Sequence variants of a minibinder against a Citrobacter PerC family regulator

The starting design is a helical minibinder of 74 residues, modelled with its second and fourth helices lying against the target, a PerC family transcriptional regulator from Citrobacter.

Target sequence: MTNYRVTQKEMVIAAINHMPGCTLRDICEALELTTSNAGKLLRQLTKEGIVVKSHKDRDPGYRVKPGIRVPKIILPFMLEEESPPETIQLEKLAKSLEDKGLWRRAATVYIDILAQVKNSKDVLRIAEKRNRCVERSRGVN

Starting binder sequence: MTQDELLERLLARVPRRKRWMVRQHHAAVFPDTRRERRRARRRGGPTPDEEALHRESARLVTVILARLVPPAPQ

In silico complex, binder last:
């Protein structure tokens, strides 16, 4: 007989998978749980070997242990918007500037893209491209 | 006031469920590396290029917050 109700443990696992390296505070904010409740759940999941806690002395981060099956659920905090289609043209411009080795100009265009994107995937993807351009602008000279 | 304290003050205006994303935006714009801090100390402070980058990054964080924080009631 299958379980048709999502448990708080399942919600925490899914949240950590969506936010690798998140802290207790991030879980409380995302799932609207008390510190006491979220702390208990994180301690249980760590003891059961489902999540791994970082070695930081304070405010440790959590991630799902490799190999653990993550519940496929969608929580309210996960709902994000698509970025405006205008960012596609800006990304093409940034790419062409990179191809010409114009790293500082490409980084500036990526900053303009960051001001327009509306979801975490695009933020992280574009921020990485911008940061690489900044590094390349220093190494090329 | 530290940059972390400034971020906390800005996050208080952000809906709770969006705060992680705002923190990721901030971290992406303001990477904190020991190497960059060490270089600045050896030079005696930030270069004009680094100051310009910080100004642009502060503007970007302000724009990001404006898009993620609902406007005040009309």
């Amino acid at each position: 007989m299958t379980n048709y109700r999502v448990t708080q443990k399942e919600m925490v696992i899914a949240a950590i998978n969506h936010m690798p390296g998140c802290t207790l505070r991030d879980i409380c904010e995302a799932l609207e749980l008390t510190t006491s409740n979220a702390g208990k759940l994180l301690r249980q999941l760590t003891k059961e070997g489902i999540v791994v806690k970082s070695h930081k002395d304070r405010d440790p981060g959590y991630r799902v242990k490799p190999g653990i099956r993550v519940p496929k659920i969608i929580l309210p905090f996960m709902l994000e918007e698509e970025s405006p289609p205008e960012t596609i043209q800006l990304e093409k411009l940034a790419k062409s500037l990179e191809d010409k080795g114009l790293w500082r100009r490409a980084a500036t265009v990526y900053i303009d893209i960051l001001a327009q994107v509306k979801n975490s995937k695009d933020v992280l993807r574009i921020a990485e491209k911008r940061n690489r351009c900044v590094e390349r602008s220093r190494g090329v000279n | 006031m530290t940059q972390d304290e400034l971020l906390e003050r800005l996050l208080a205006r952000v809906p709770r469920r969006k705060r992680w994303m705002v923190r990721q935006h901030h971290a992406a714009v303001f990477p904190d590396t020991r190497r960059e801090r060490r270089r600045a100390r050896r030079r005696g402070g930030p270069t004009p290029d680094e100051e310009a980058l910080h100004r642009e990054s502060a503007r970007l964080v302000t724009v990001i917050l404006a898009r993620l924080v609902p406007p005040a009631p009309q």

On binder helix 2, Trp20 rests against target Met19 and Asp26, while Arg19 and Arg23 pair with the acidic patch formed by target Asp26 and Glu29. On helix 4, Leu60 covers target Ile111 and Ala115. All structures and effects on binding here are computed, so they are plausible estimates and not measurements.

Each candidate is made from the best design so far, called the template, and compared with it. Residues belong to the binder unless marked as the target's.

1. The predicted effect of W20M is unfavorable for binding. Trp20 lies across target Met19 and Asp26, and with methionine in its place the binder cannot be positioned reliably. There are no new contacts to interpret, but a thin, flexible side chain is probably a poor replacement for the broad indole ring.

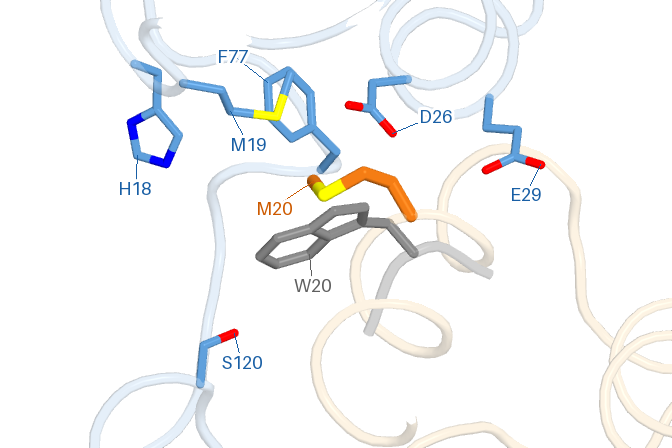
W20M near target Met19, Asp26 and Glu29, with the old side chain in gray, the new one in orange and target residues in blue. Here and below, any dashes link polar atoms that lie close in one sampled model; the discussion ignores those that don't recur across predictions.

2. Grafting W20M and A28Q onto the template loosens its predicted grip on the target. Ala28 only grazes target Ala127 and Asn131, and a longer polar side chain there does not make up for the missing tryptophan. The placement is again uncertain, and since W20M is unfavorable alone, we learn little about glutamine itself.

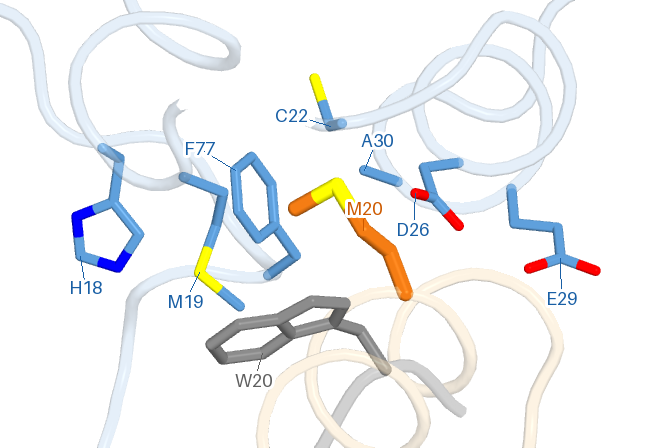
The W20M substitution of this pair, with target Met19, Cys22, Asp26 and Glu29.

3. The H25I candidate is predicted to bind more strongly than the template. His25 on helix 2 touches target Val123; isoleucine keeps that contact and also reaches target Leu114. Both partners are aliphatic, so a branched hydrocarbon likely suits them better than a polar imidazole. Trp20 also picks up target Pro20, Cys22 and Ser120. This candidate becomes the template.

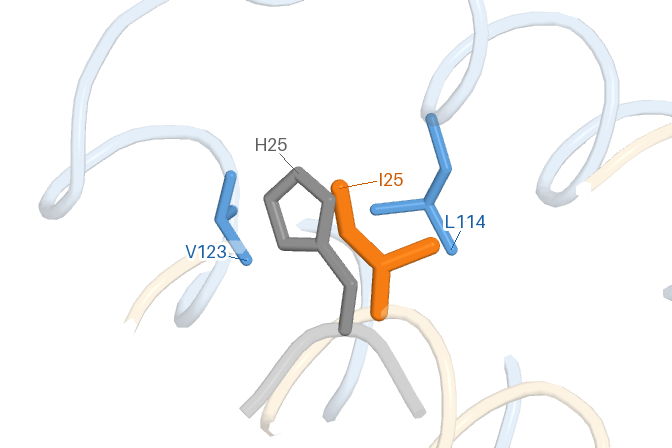
H25I beside target Leu114 and Val123.

4. Compared with the template, the binder carrying R17S and E36Q shows essentially no change in computed affinity. Serine still touches target Phe77, as Arg17 does, while Gln36 gives up a salt bridge to target Arg138 for a glancing contact. Neither charge seems essential in this pose, although opposing effects could cancel. The pair is not kept.

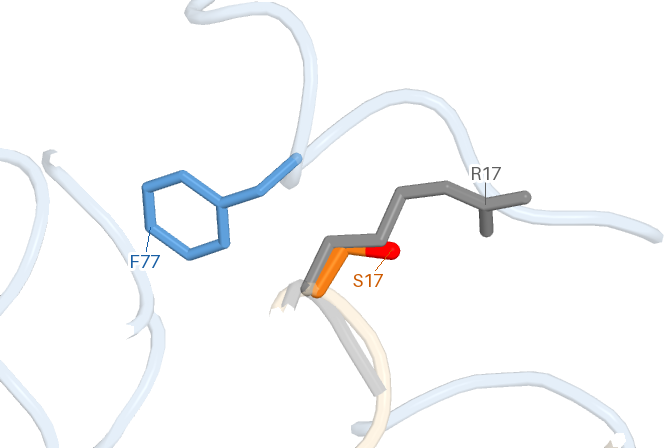
R17S next to target Phe77.

5. K18Y is worth a look, because it greatly improves predicted binding. Lys18 has no stable partner, whereas tyrosine lies against target Phe77, plausibly because one aromatic ring offers a good surface to another. The binder shifts: Arg17 meets target Ala30, and target Asn131 gains a hydrogen bond with the Ala28 backbone and a contact with Pro31. The salt bridge from Glu8 to target Arg25 goes, as do the contacts of Trp20 with target Ser120 and Leu124. K18Y joins H25I in the template.

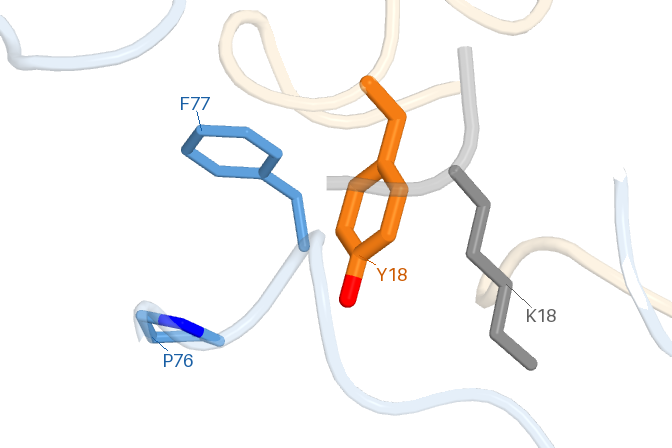
K18Y with target Pro76 and Phe77.

6. The predicted effect of V63M is neutral. Val63 on helix 4 has no lasting contact in this template, and the longer methionine reaches target Ala115. Elsewhere, Arg17 gains target Pro76 and Met21 gains target Leu79, while Leu68 leaves target Asn119. The added contacts bring no clear advantage, and valine stays.

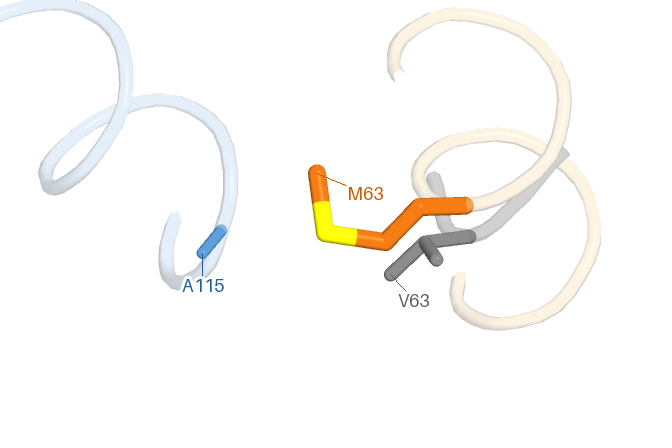
V63M beside target Ala115.

7. Putting E50Y and L60D into the template greatly loosens its modelled grip. Tyr50 still touches target Arg138 but cannot form the glutamate's salt bridge. Leu60 sits against target Ile111 and Arg130, and aspartate holds neither, despite being opposite in charge to the arginine. The binder also moves. A carboxylate in place of a hydrophobic contact is a likely cost, but the two substitutions cannot be judged separately.

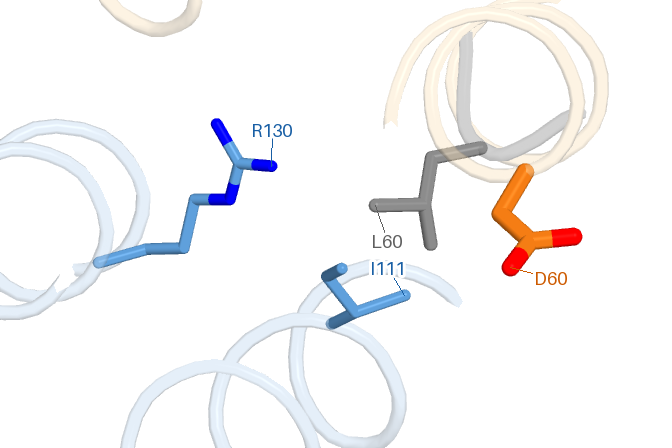
L60D with target Ile111 and Arg130.

8. The E56D candidate is expected to bind less strongly than the template. Glu56 does two jobs, lying against target Ile111 and forming a salt bridge with target Arg130. Aspartate has the same charge but is one methylene shorter, and it sustains neither interaction. This suggests that the position needs reach as well as charge.

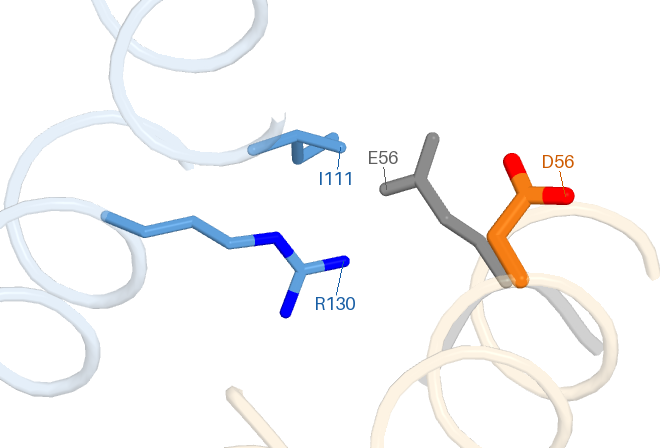
E56D with target Ile111 and Arg130.

9. Relative to the template, the binder carrying P31L shows a large loss of predicted affinity. Pro31, in the loop after helix 2, touches target Asn131, whereas leucine finds no regular partner. The pose changes and helix 4 loses contacts too: Leu53 with target Val134, Glu56 with target Ile111, and Ser57 with target Arg130. The loop may not accommodate a larger side chain in its original position.

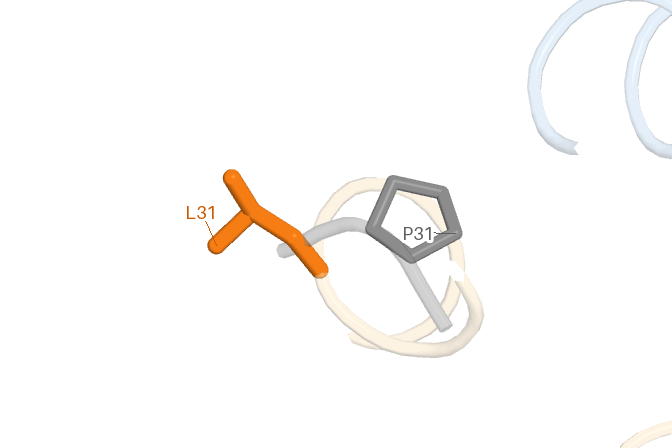
P31L, with the old binder overlaid on the new pose and no target residue near enough to draw.

10. The pair R17H and Y18K is worth a look, because it severely impairs predicted binding. His17 keeps target Phe77 but loses target Ala30, and Lys18 lets go of target Phe77. The binder slips back toward its earlier pose, regaining the Glu8 salt bridge to target Arg25 and losing contacts with target Asn131. Because this mirrors candidate 5, removing the tyrosine probably accounts for much of the loss.

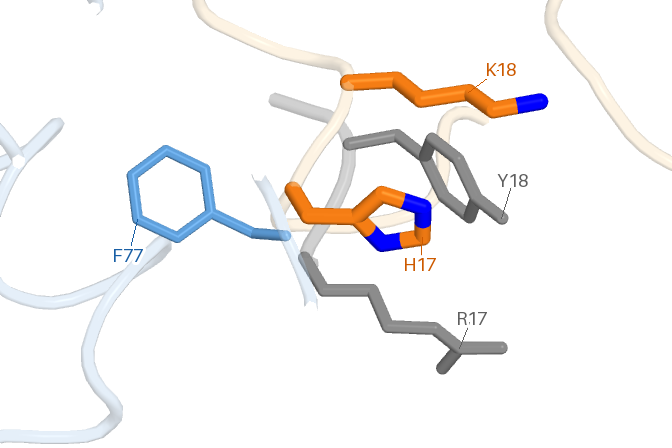
R17H and Y18K near target Phe77, with the old binder overlaid on the new pose.

11. Together, R19Y and M21L are computed to be neutral for binding. Tyr19 stays against target Glu29 without the arginine's salt bridge, and position 21 trades target Ser120 for target Leu79. Arg17 and Tyr18 both gain target Pro76. These gains may offset the lost ion pair, or both positions may simply be tolerant. The template is unchanged.

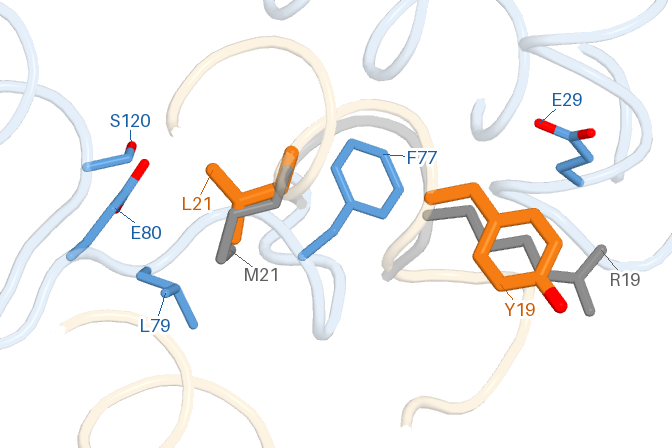
R19Y and M21L among target Glu29, Phe77, Leu79 and Ser120.

12. Introducing E36G into the template sharply weakens its predicted hold on the target. Neither Glu36 in this template nor the glycine has a persistent target contact, so local contacts do not explain the result. The binder nevertheless shifts, parting Tyr18 from target Phe77 and Ala28 from target Asn131. Glycine may destabilize helix 3, which would fit the tolerance of glutamine, a good helix former, in candidate 4.

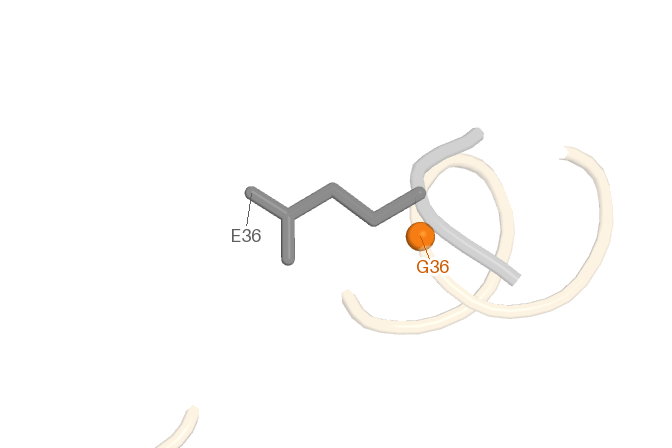
E36G, with the old binder superposed on the new pose and no target residue within drawing distance.

13. The candidate with R23M and I25F is predicted to bind far less strongly than the template. Methionine cannot make the salt bridges from Arg23 to target Asp26 and Glu29, though it removes a positive charge close to target Arg25. Phenylalanine may be too bulky where Ile25 meets target Val123. No dependable pose emerges, and either substitution or both could be responsible.

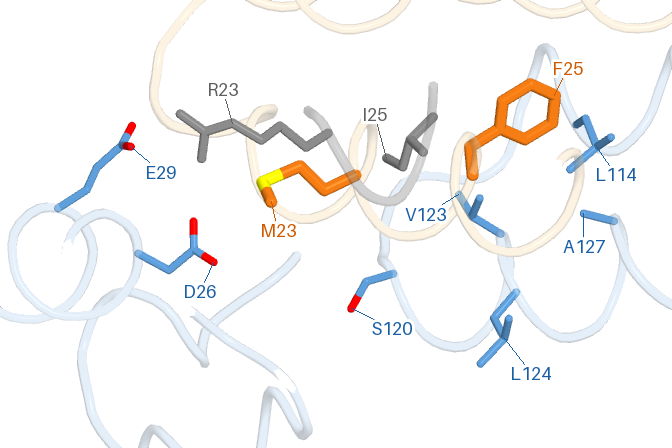
R23M and I25F with target Asp26, Glu29, Leu114 and Val123.

14. Against the template, the V29K binder shows a large drop in computed affinity. Val29 just brushes target Ala127, Arg130 and Asn131. Lysine instead reaches target Ile111, in an altered pose that separates Arg17 from target Ala30, Tyr18 from target Phe77 and Arg19 from target Glu29. A long cationic side chain probably fits poorly so near target Arg130.

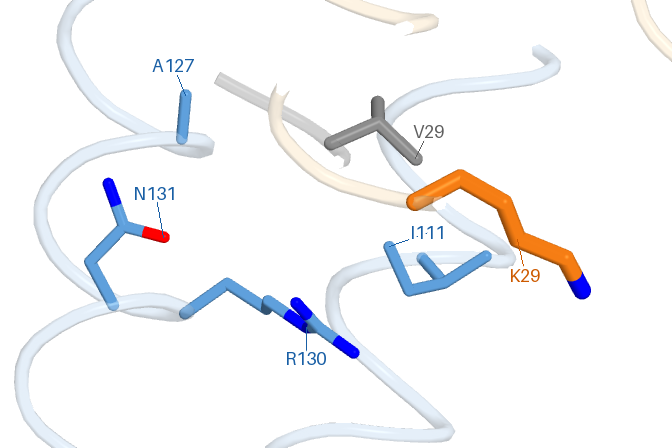
V29K among target Ile111, Ala127, Arg130 and Asn131.

15. Y18W with E36D is worth a look, because it greatly impairs modelled binding. Tryptophan only skims target Phe77, where tyrosine sits firmly, and position 36 remains without a stable partner. Glu56 loses its salt bridge to target Arg130, and Arg67 its hydrogen bonds to the backbone of target Leu114 and Val117. The larger ring may fit badly, or aspartate may weaken helix 3; this candidate cannot distinguish the two.

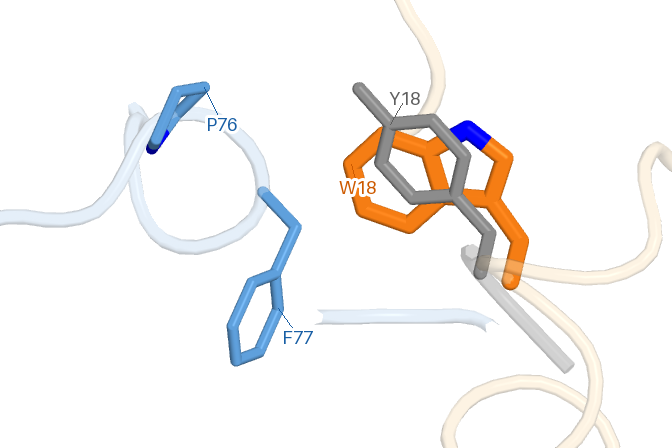
Y18W beside target Pro76 and Phe77.

16. The predicted effect of A28S with E56Q is strongly unfavorable. Ala28 touches target Leu124 and hydrogen bonds through its backbone to target Asn131; serine switches these contacts to target Ala127 and Arg130. Gln56 has the length of glutamate without its charge, and loses both target Ile111 and the salt bridge to target Arg130. That resembles E56D, although the serine may contribute too.

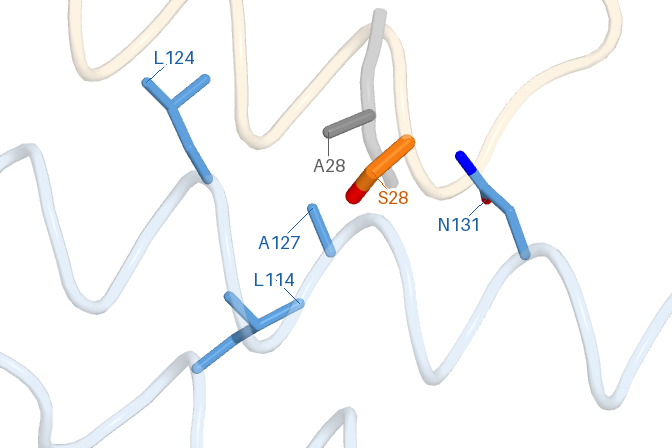
A28S with target Leu114, Leu124, Ala127 and Asn131.

17. Grafting V14S and P31G onto the template tightens its predicted grip. Both lie in loops: position 14 has no consistent target contact before or after, and Gly31 touches target Asn131 more lightly than proline does. The gains come elsewhere. Arg17 meets target Glu32, Tyr18 hydrogen bonds to the backbone of target Pro76, and the Val29 backbone bonds to target Arg130. The altered loops may let helix 2 settle better, though neither substitution can be credited alone. Both enter the template.

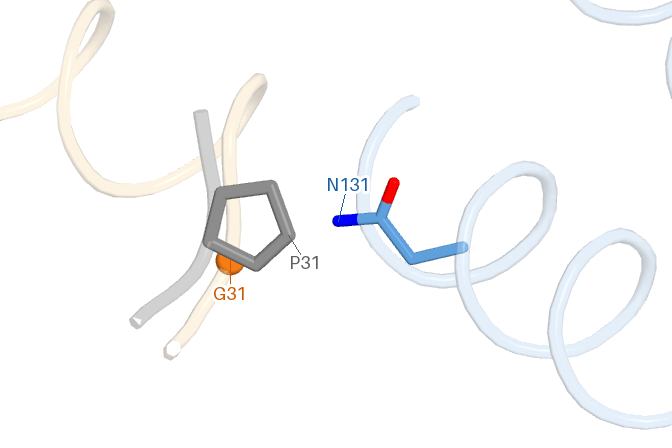
P31G next to target Asn131.

18. The G31H candidate is expected to bind much more weakly than the template. Histidine makes fuller contact with target Asn131 than glycine does, yet Arg17 loses target Glu32, Tyr18 its bond to target Pro76, and Ala28 its contact with target Leu124. As with leucine at this position, a bulky residue appears to disturb the seating of the wider interface.

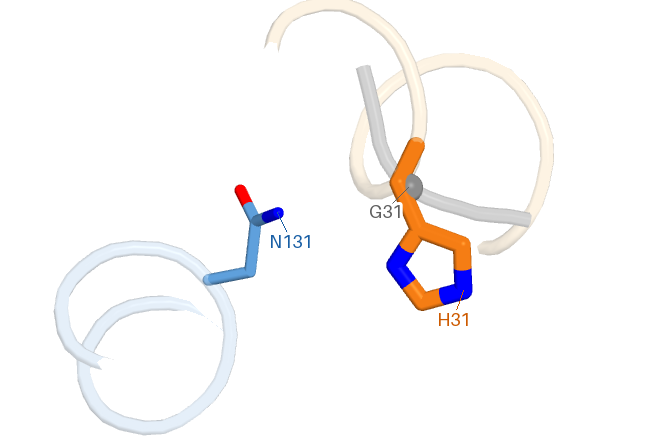
G31H next to target Asn131.

19. Compared with the template, the binder carrying E56T shows a large loss of predicted affinity. Its placement is too uncertain for contacts to be read. Threonine is short, uncharged and branched near the backbone, so it probably cannot replace Glu56 against target Ile111 and Arg130, and it is also less at home in a helix.

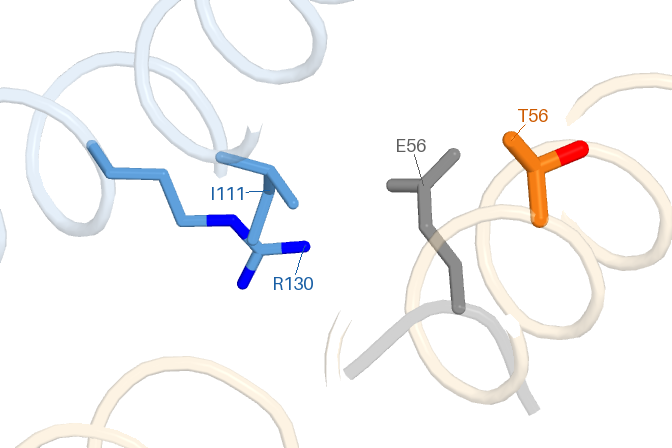
E56T with target Ile111 and Arg130.

The best design of the series is candidate 17, which carries V14S, K18Y, H25I and P31G. Its interface is modelled with confidence, and it is predicted to bind far better than the starting design.

Final binder sequence: MTQDELLERLLARSPRRYRWMVRQIHAAVFGDTRRERRRARRRGGPTPDEEALHRESARLVTVILARLVPPAPQ

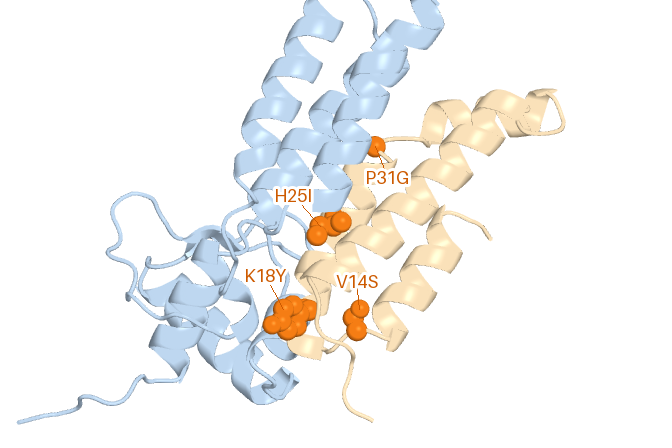
The final complex, with the target in pale blue, the binder in pale orange and the side chains that differ from the start as orange spheres.

On helix 2, the predictions favor tyrosine at 18, where it meets target Phe77 and bonds to the backbone of target Pro76, tryptophan at 20 over target Met19 and Asp26, and isoleucine at 25 against target Val123. Arginines at 17, 19 and 23 complement target Asp26, Glu29 and Glu32. Arg17 and Arg19 can each be replaced within a neutral pair of substitutions, while the importance of Arg23 is not tested alone.

On helix 4, they favor glutamate at 56, with both the length and the charge to engage target Ile111 and Arg130. Leu60 and Ile64 cover the hydrophobic surface of target Ile111, Leu114 and Val123, and Arg67 bonds to the target backbone nearby, although these roles rest mainly on modelled contacts.

Between those helices, the predictions favor a compact loop residue at 31, best as glycine together with Ser14, and a good helix former at 36. They argue against leucine or histidine at 31, glycine at 36, lysine at 29, a shorter side chain at 56 and probably a charge at 60. Positions that scarcely touch the target deserve care, because several of the largest predicted losses begin there.